The target was the polymer-forming cytoskeletal protein from Treponema.

Target sequence: MKRNNKYKEKNVTVLGKETVFDGVMKFSETLQIEGKFIGAIDSQGSLYISKNADCRVQYIKAASIVVEGVIVGSLSAADKVDLKSGSSVKGDITAGRLRIADKVSFEGSVKMIKNNSFPEKNFFSIKSDQLKEQLSRE

Starting binder sequence: DKAIDLFIRLVLLIMKNAKLSKESQELLKELFDAGKKAIEKGKEANFDIDGIRITASSDEVILESNEDFDFTIKIKQ

Predicted structure:
Amino acid sequence: MKRNNKYKEKNVTVLGKETVFDGVMKFSETLQIEGKFIGAIDSQGSLYISKNADCRVQYIKAASIVVEGVIVGSLSAADKVDLKSGSSVKGDITAGRLRIADKVSFEGSVKMIKNNSFPEKNFFSIKSDQLKEQLSRE
Amino acid sequence: DKAIDLFIRLVLLIMKNAKLSKESQELLKELFDAGKKAIEKGKEANFDIDGIRITASSDEVILESNEDFDFTIKIKQ
Repeated sequence: MKRNNKYKEKNVTVLGKETVFDGVMKFSETLQIEGKFIGAIDSQGSLYISKNADCRVQYIKAASIVVEGVIVGSLSAADKVDLKSGSSVKGDITAGRLRIADKVSFEGSVKMIKNNSFPEKNFFSIKSDQLKEQLSRE
Repeated sequence: DKAIDLFIRLVLLIMKNAKLSKESQELLKELFDAGKKAIEKGKEANFDIDGIRITASSDEVILESNEDFDFTIKIKQ
């Protein structure tokens, strides 16, 4: 864990379409997987699983996980898991925020956890007037 | 599976598995029909109830929570 974690410009590592990786990957910033990955991922950063990627994992731990391809295994994101259209996940998801687009395949358990990335006022602003306003907006 | 069908299923799972007050459960039931109609018209439904936020449109559903709860679901295209 880096001790000087104020703000850092993100670097993106790309495992290309031809890559077949088998092992445990650790990274602190951004990883994009376009090929085949087998094993585990342990990160504090962001993970992008591209459309043609095929990941078979014991676990993926990251802050943010965005999925366009195929994952079999467990996903754990402190911030968000975003299942983009066309993605397929079989396994468990733990996340503070879960987005599921149209045309997503998913099977497994979901554990929602407290999302510390968003101000609490978004959850405690609900009142009769606010709900009536939402309804009138359709 | 369309996003509106997922919205319906997630609302039911939230009512079953999350710690909602009786008043919040009744409110969610009232908003359920309005949310479905909004999505059918291409609008966004956005509910914040007892620390659980659901945002849904014709092409996505977003779930956030200020407390822990879990459920099992199978979603097919």

All structures and binding outcomes described here were predicted by computation, not measured.

The first mutant carried the binder substitutions L63I and D68P. L63, in strand 3, had paired its backbone with target L98 and rested against target M112, while loop residue D68 had contacted target I113 and hydrogen-bonded to the K114 backbone. Predicted affinity was essentially unchanged, and the starting design remained the incumbent. I63 kept the contacts of leucine, but P68 only grazed target M112, and binder L31 and A34 lost touch with target L131 and L135. These lost contacts apparently contributed little.

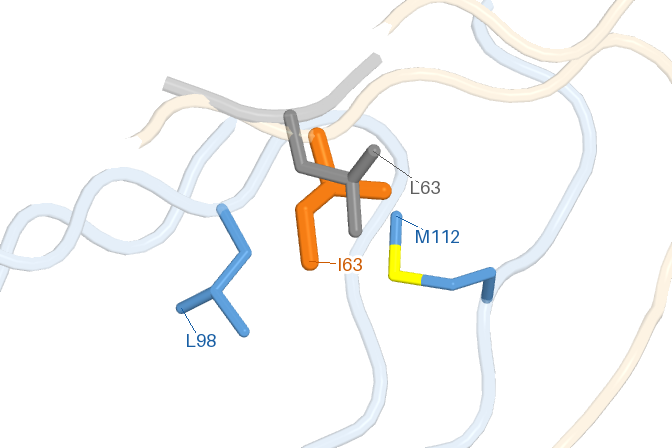
L63I beside target L98 and M112, with the old side chain in gray, the new one in orange and target residues in blue. These views use one predicted model apiece and draw its polar contacts as dashes; a bond that most other predictions lack is treated as absent in the text.

A3M in helix 1 was combined with the loop substitution E67V. A3 had only brushed target D102, and E67 had made marginal contact with target M112 to K114. Computed binding went up, and this mutant became the incumbent. M3 lay against target A101 and D102, whereas V67 remained peripheral. Binder S65 and Q77 gained hydrogen bonds to the backbones of target G96 and A101, respectively. The longer methionine plausibly covered surface that alanine could not reach, although its effect was not separated from that of E67V.

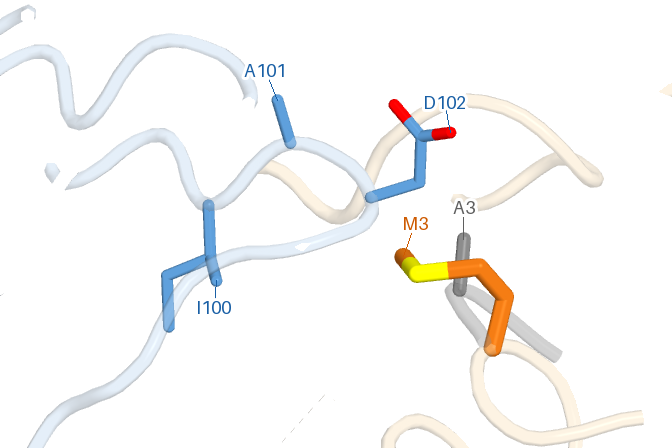
A3M near target I100, A101 and D102.

D59K was then paired with L63I. Loop residue D59 had made a backbone hydrogen bond with target D102, and L63 had engaged target L98 and M112. The mutant was level with the incumbent by the score and was not retained. Both positions kept their contacts. A main-chain bond can survive a charge reversal, and placing lysine near the target aspartate brought no evident benefit.

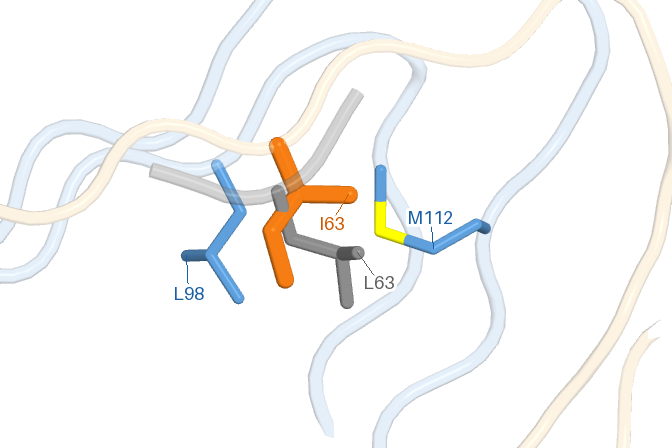
L63I with target L98 and M112.

V61N, L63R and E64I all fell in strand 3. V61 and L63 had paired with the backbones of target I100 and L98, and E64 had formed a salt bridge with target R97 while contacting N115 and F118. Predicted affinity decreased sharply, and the incumbent stood. The complex could not be modelled reliably, so no new contacts were assigned. The likely causes were polar side chains at two hydrophobic positions and an acid replaced by a residue unable to pair with target R97.

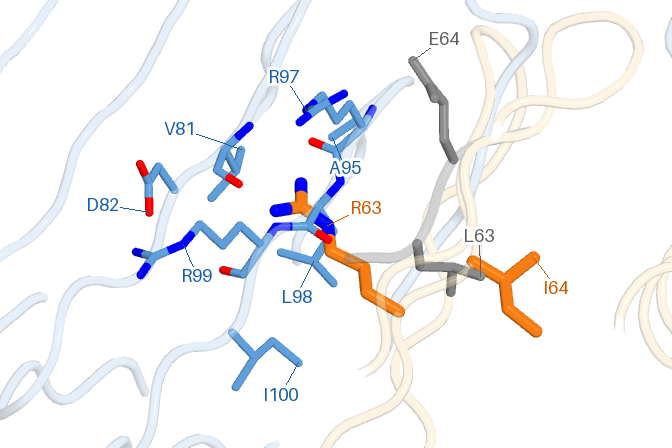
E64I and L63R laid onto the earlier design's pose, with target residues including R97, L98, R99 and I100.

The next mutant combined A45L and S65Q. A45, in strand 1, had no persistent target contact, while S65, in strand 3, had backbone bonds with target G96 and N115 and lay against M112. The pair was expected to hurt binding severely and was discarded. Q65 reached the backbones of target M112 and I113 but lost the G96 bond, and binder N66 and Q77 each gave up a contact. Glutamine may have been too long for this site, or L45 may have strained the binder's fold.

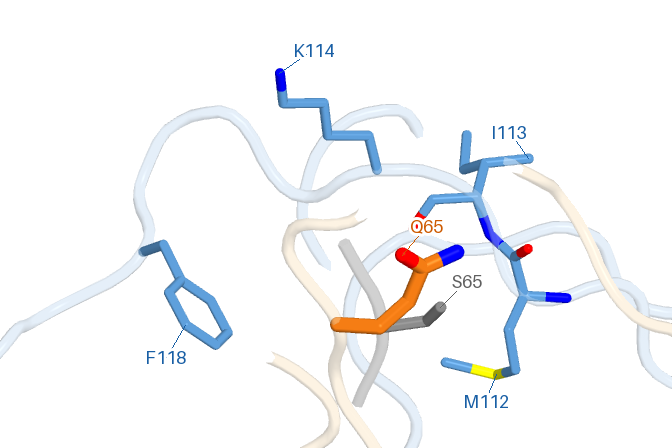
S65Q among target M112, I113, K114 and F118.

E44Q, L63V and F71L were introduced together. Loop residue E44 had lain outside the interface, L63 had met target L98 and M112, and F71, in strand 4, had both paired with and rested against target V110. The mutant was far inferior by the score and was dropped. V63 preserved its contacts, but L71 kept only the backbone bond, and binder D70 lost contact with target K111. Shrinking two hydrophobic side chains probably left the interface underfilled.

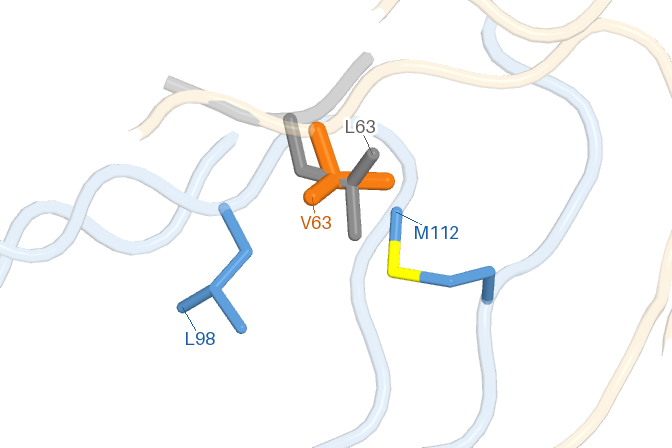
L63V next to target L98 and M112.

F71Y was tested with Q77M. F71 had engaged target V110, and the terminal Q77 had hydrogen-bonded to the backbones of target A101 and V104 and touched K103. Computed binding went down steeply, leaving the incumbent in place. The binder settled in a different position: M77 met target I100 and F106, binder I73 took over the pairing with target V110, and Y71 made only glancing contact. This suggested that strand 4 had slipped by two residues, perhaps because the tyrosine hydroxyl suited its nonpolar site poorly or because methionine favored the hydrophobic patch.

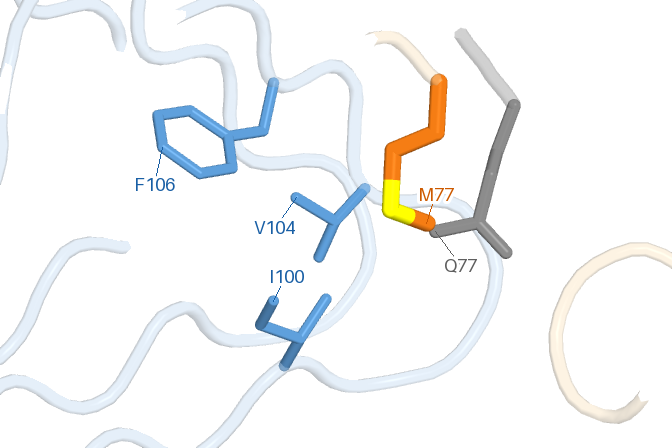
Q77M with target I100, V104 and F106, the old binder laid onto the new pose.

G51Y and F71K altered a loop glycine that had skimmed target F118 and the phenylalanine at target V110. A large decrease in predicted affinity followed, and neither was kept. The binder again moved. Y51 lay along target E120 to N122, but K71 no longer held the target, and binder I75 lost target I100. A charge at a hydrophobic position was a likely cause, and the new tyrosine contacts did not compensate.

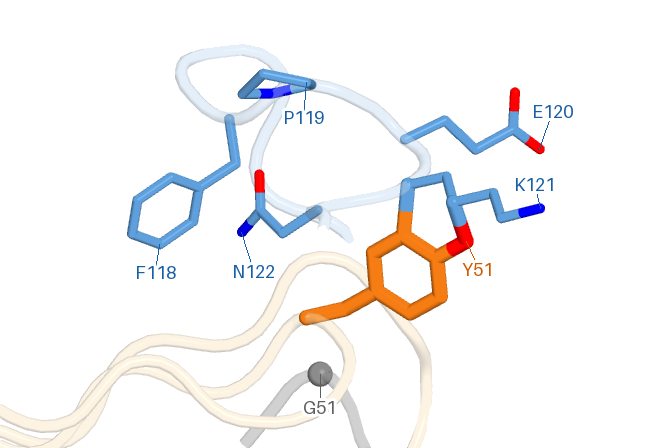
G51Y alongside target F118 to N122.

Another mutant carried L27Y, D68Y and I73H. L27, in helix 2, had no lasting contact in the incumbent, D68 had engaged target I113 and K114, and I73, in strand 4, had paired with target G108 and leaned on F106. Computed binding went down markedly, and the mutant was set aside. Y27 stayed off the target, Y68 lost the K114 bond, and H73 lost the F106 contact. Because the K114 bond had been dispensable in the D68P mutant, the polar histidine was the stronger suspect, though L27Y could also have contributed.

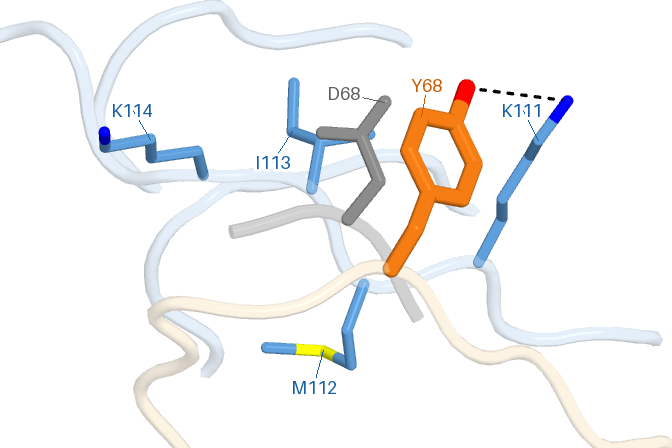
D68Y near target K111, M112, I113 and K114.

D48N was combined with L63I and I73L. D48, in strand 1, had loosely approached the target segment from F118 to I126, while L63 and I73 had rested on target M112 and F106, respectively. Predicted affinity hardly moved, so the incumbent was retained. I63 and L73 preserved their contacts, consistent with leucine and isoleucine being interchangeable here. N48 contacted target F118 and F123 and hydrogen-bonded to the backbones of P119, K121 and F123, without a net gain.

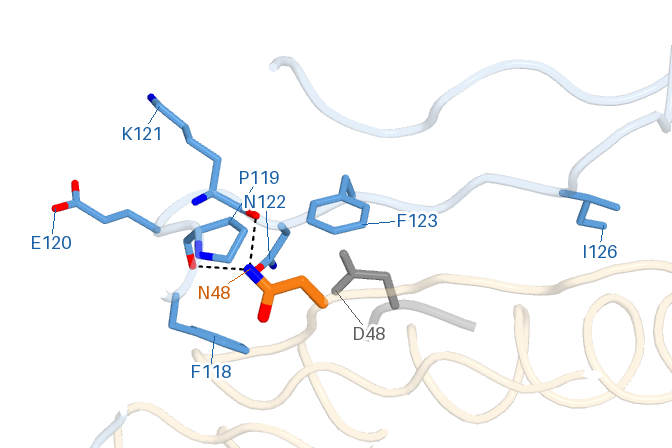
D48N with target residues including F118, P119, K121 and F123.

A45V and I73L changed a position away from the target and the residue facing target F106 and G108. Together they were expected neither to help nor to hurt, and were not adopted. V45 remained outside the interface and L73 kept both contacts, although binder Q77 lost its side-chain bond to target V104. A similarly sized hydrophobic residue again appeared sufficient at position 73.

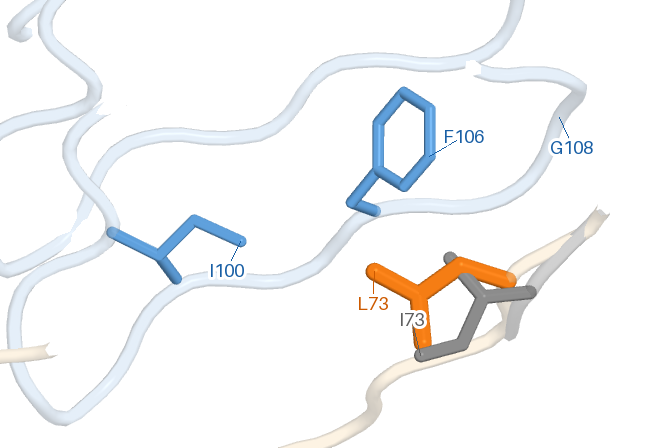
I73L with target I100, F106 and G108.

L31K, D59K and D68E came next. L31, in helix 2, had no stable target contact in the incumbent, D59 had bonded to the backbone of target D102, and D68 had engaged target I113 and K114. This mutant was superior by the score and became the incumbent, with all three substitutions carried forward. K31 stayed clear of the target, K59 kept the backbone bond, and E68 only brushed target K111 to K114. The contacts did not explain the gain, and no single substitution could be credited.

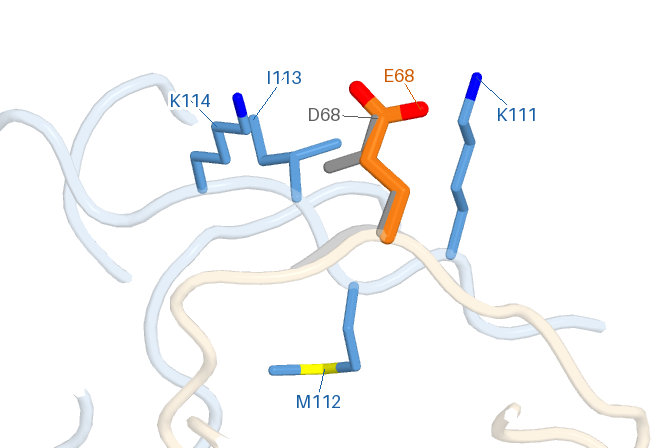
D68E near target K111 to K114, the old binder laid onto the new pose.

G51W and F71L were made in this new background, where G51 lay off the target and F71 still engaged target V110. Predicted affinity decreased greatly, and both were rejected. W51 grazed target F118 and L71 kept both kinds of contact with V110, so the contacts offered little explanation. Every mutant altered at position 71 had fared badly, suggesting a need for phenylalanine, although a bulky replacement for the loop glycine could also have been costly.

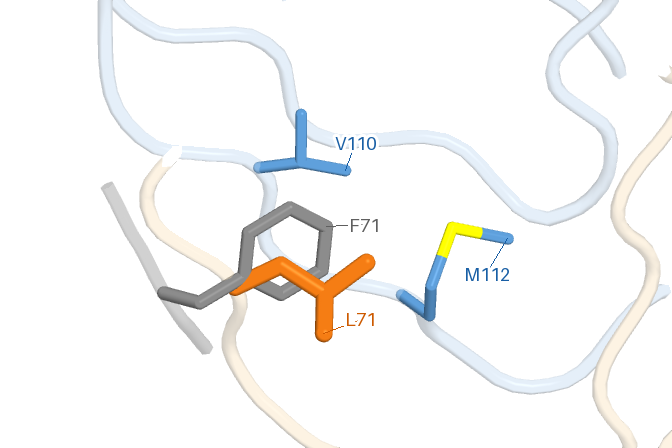
F71L beside target V110 and M112.

D48N was next paired with V61I. D48 had lightly touched target F123, and V61 had paired with the backbone of target I100. Computed binding stayed about level, and the incumbent was unchanged. I61 kept the pairing, as suited another β-branched residue in a strand. N48 again bonded to the backbones of target P119, K121 and F123, and again this brought no apparent advantage.

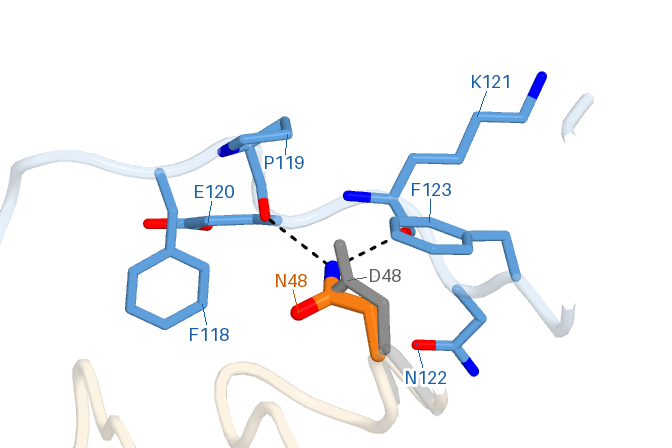
D48N with target F118 to F123, the old binder laid onto the new pose.

V61I and L63I changed the strand 3 residues paired with target I100 and L98. The score did not distinguish this mutant from the incumbent, which was kept. Both backbone pairings and the contact with target M112 persisted, suggesting that these positions accepted conservative aliphatic replacements.

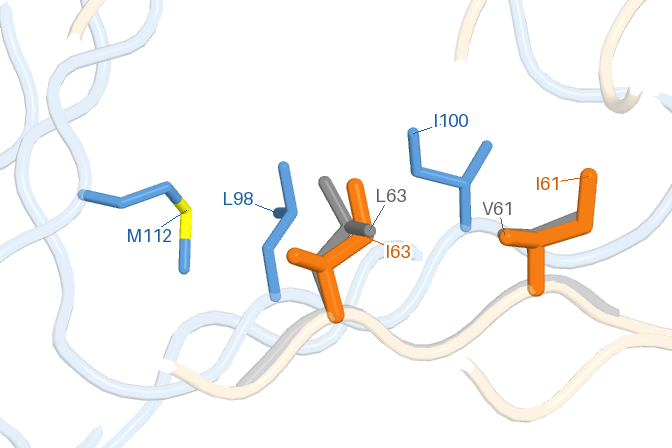
L63I and V61I with target L98, I100 and M112, the old binder laid onto the new pose.

L28Y was tested with L63I and I73L. L28, in helix 2, had lain away from the target, whereas L63 and I73 had contacted target M112 and F106. The combination was expected to hurt binding and was not carried forward. I63 and L73 kept their contacts, and Y28 only skimmed target S125. Since the other two substitutions had been tolerated together earlier, L28Y was the likelier cause, possibly by disturbing the binder's own packing.

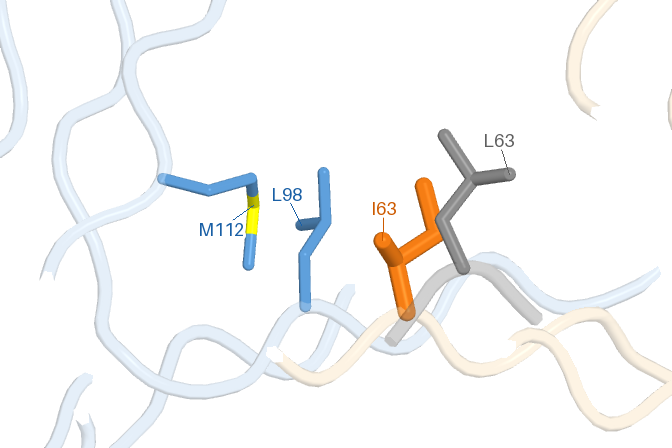
L63I against target L98 and M112.

L6F and L63Q replaced the helix 1 leucine resting on target I100 and the strand 3 leucine at target L98 and M112. Computed binding went down substantially, and the incumbent held. Both new residues retained those contacts, and binder E64 gained a hydrogen bond to target N115. The contacts alone did not account for the loss, but burial of a polar amide at position 63 or crowding by F6 could have.

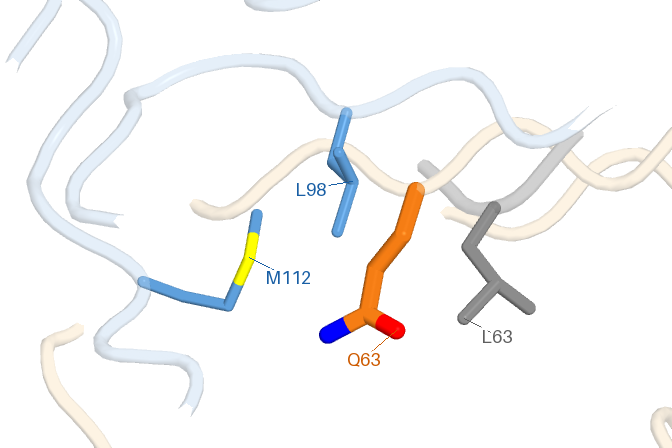
L63Q with target L98 and M112.

The best design overall carried A3M, L31K, D59K, E67V and D68E. It was far superior to the starting design by the score, and its interface was predicted with confidence.

Final binder sequence: DKMIDLFIRLVLLIMKNAKLSKESQELLKEKFDAGKKAIEKGKEANFDIDGIRITASSKEVILESNVEFDFTIKIKQ

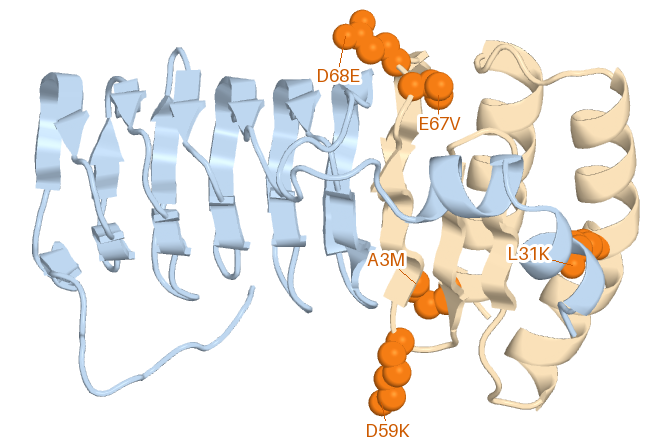
The final complex, with the target in pale blue, the binder in pale orange and side chains that differ from the start as orange spheres.

The predictions favored a binder that paired two strands with the target backbone: binder residues 59 to 65 along target D102 to G96, and 69 to 75 along target M112 to F106. The preferred side chains were hydrophobic, with valine or isoleucine at binder position 61, leucine or isoleucine at 63 and 73, and phenylalanine at 71. Binder F69 covered target M112, and L6 and I75 covered target I100. Binder E60 and E64 formed salt bridges with target R99 and R97, the small S65 paired with target G96 and N115, and Q77 bonded to target V104. Methionine at binder position 3, against target A101 and D102, accompanied a predicted gain.

The predictions disfavored mutants with polar or charged residues at binder positions 61, 63 or 73, any replacement tried for F71, E64 or Q77, or bulkier residues at 28, 51 or 65, although each was tested only in combination. Extra contacts with target F118 to F123 gave no computed benefit, so the predictions favored preserving strand register and hydrophobic fit over adding contacts at the margin.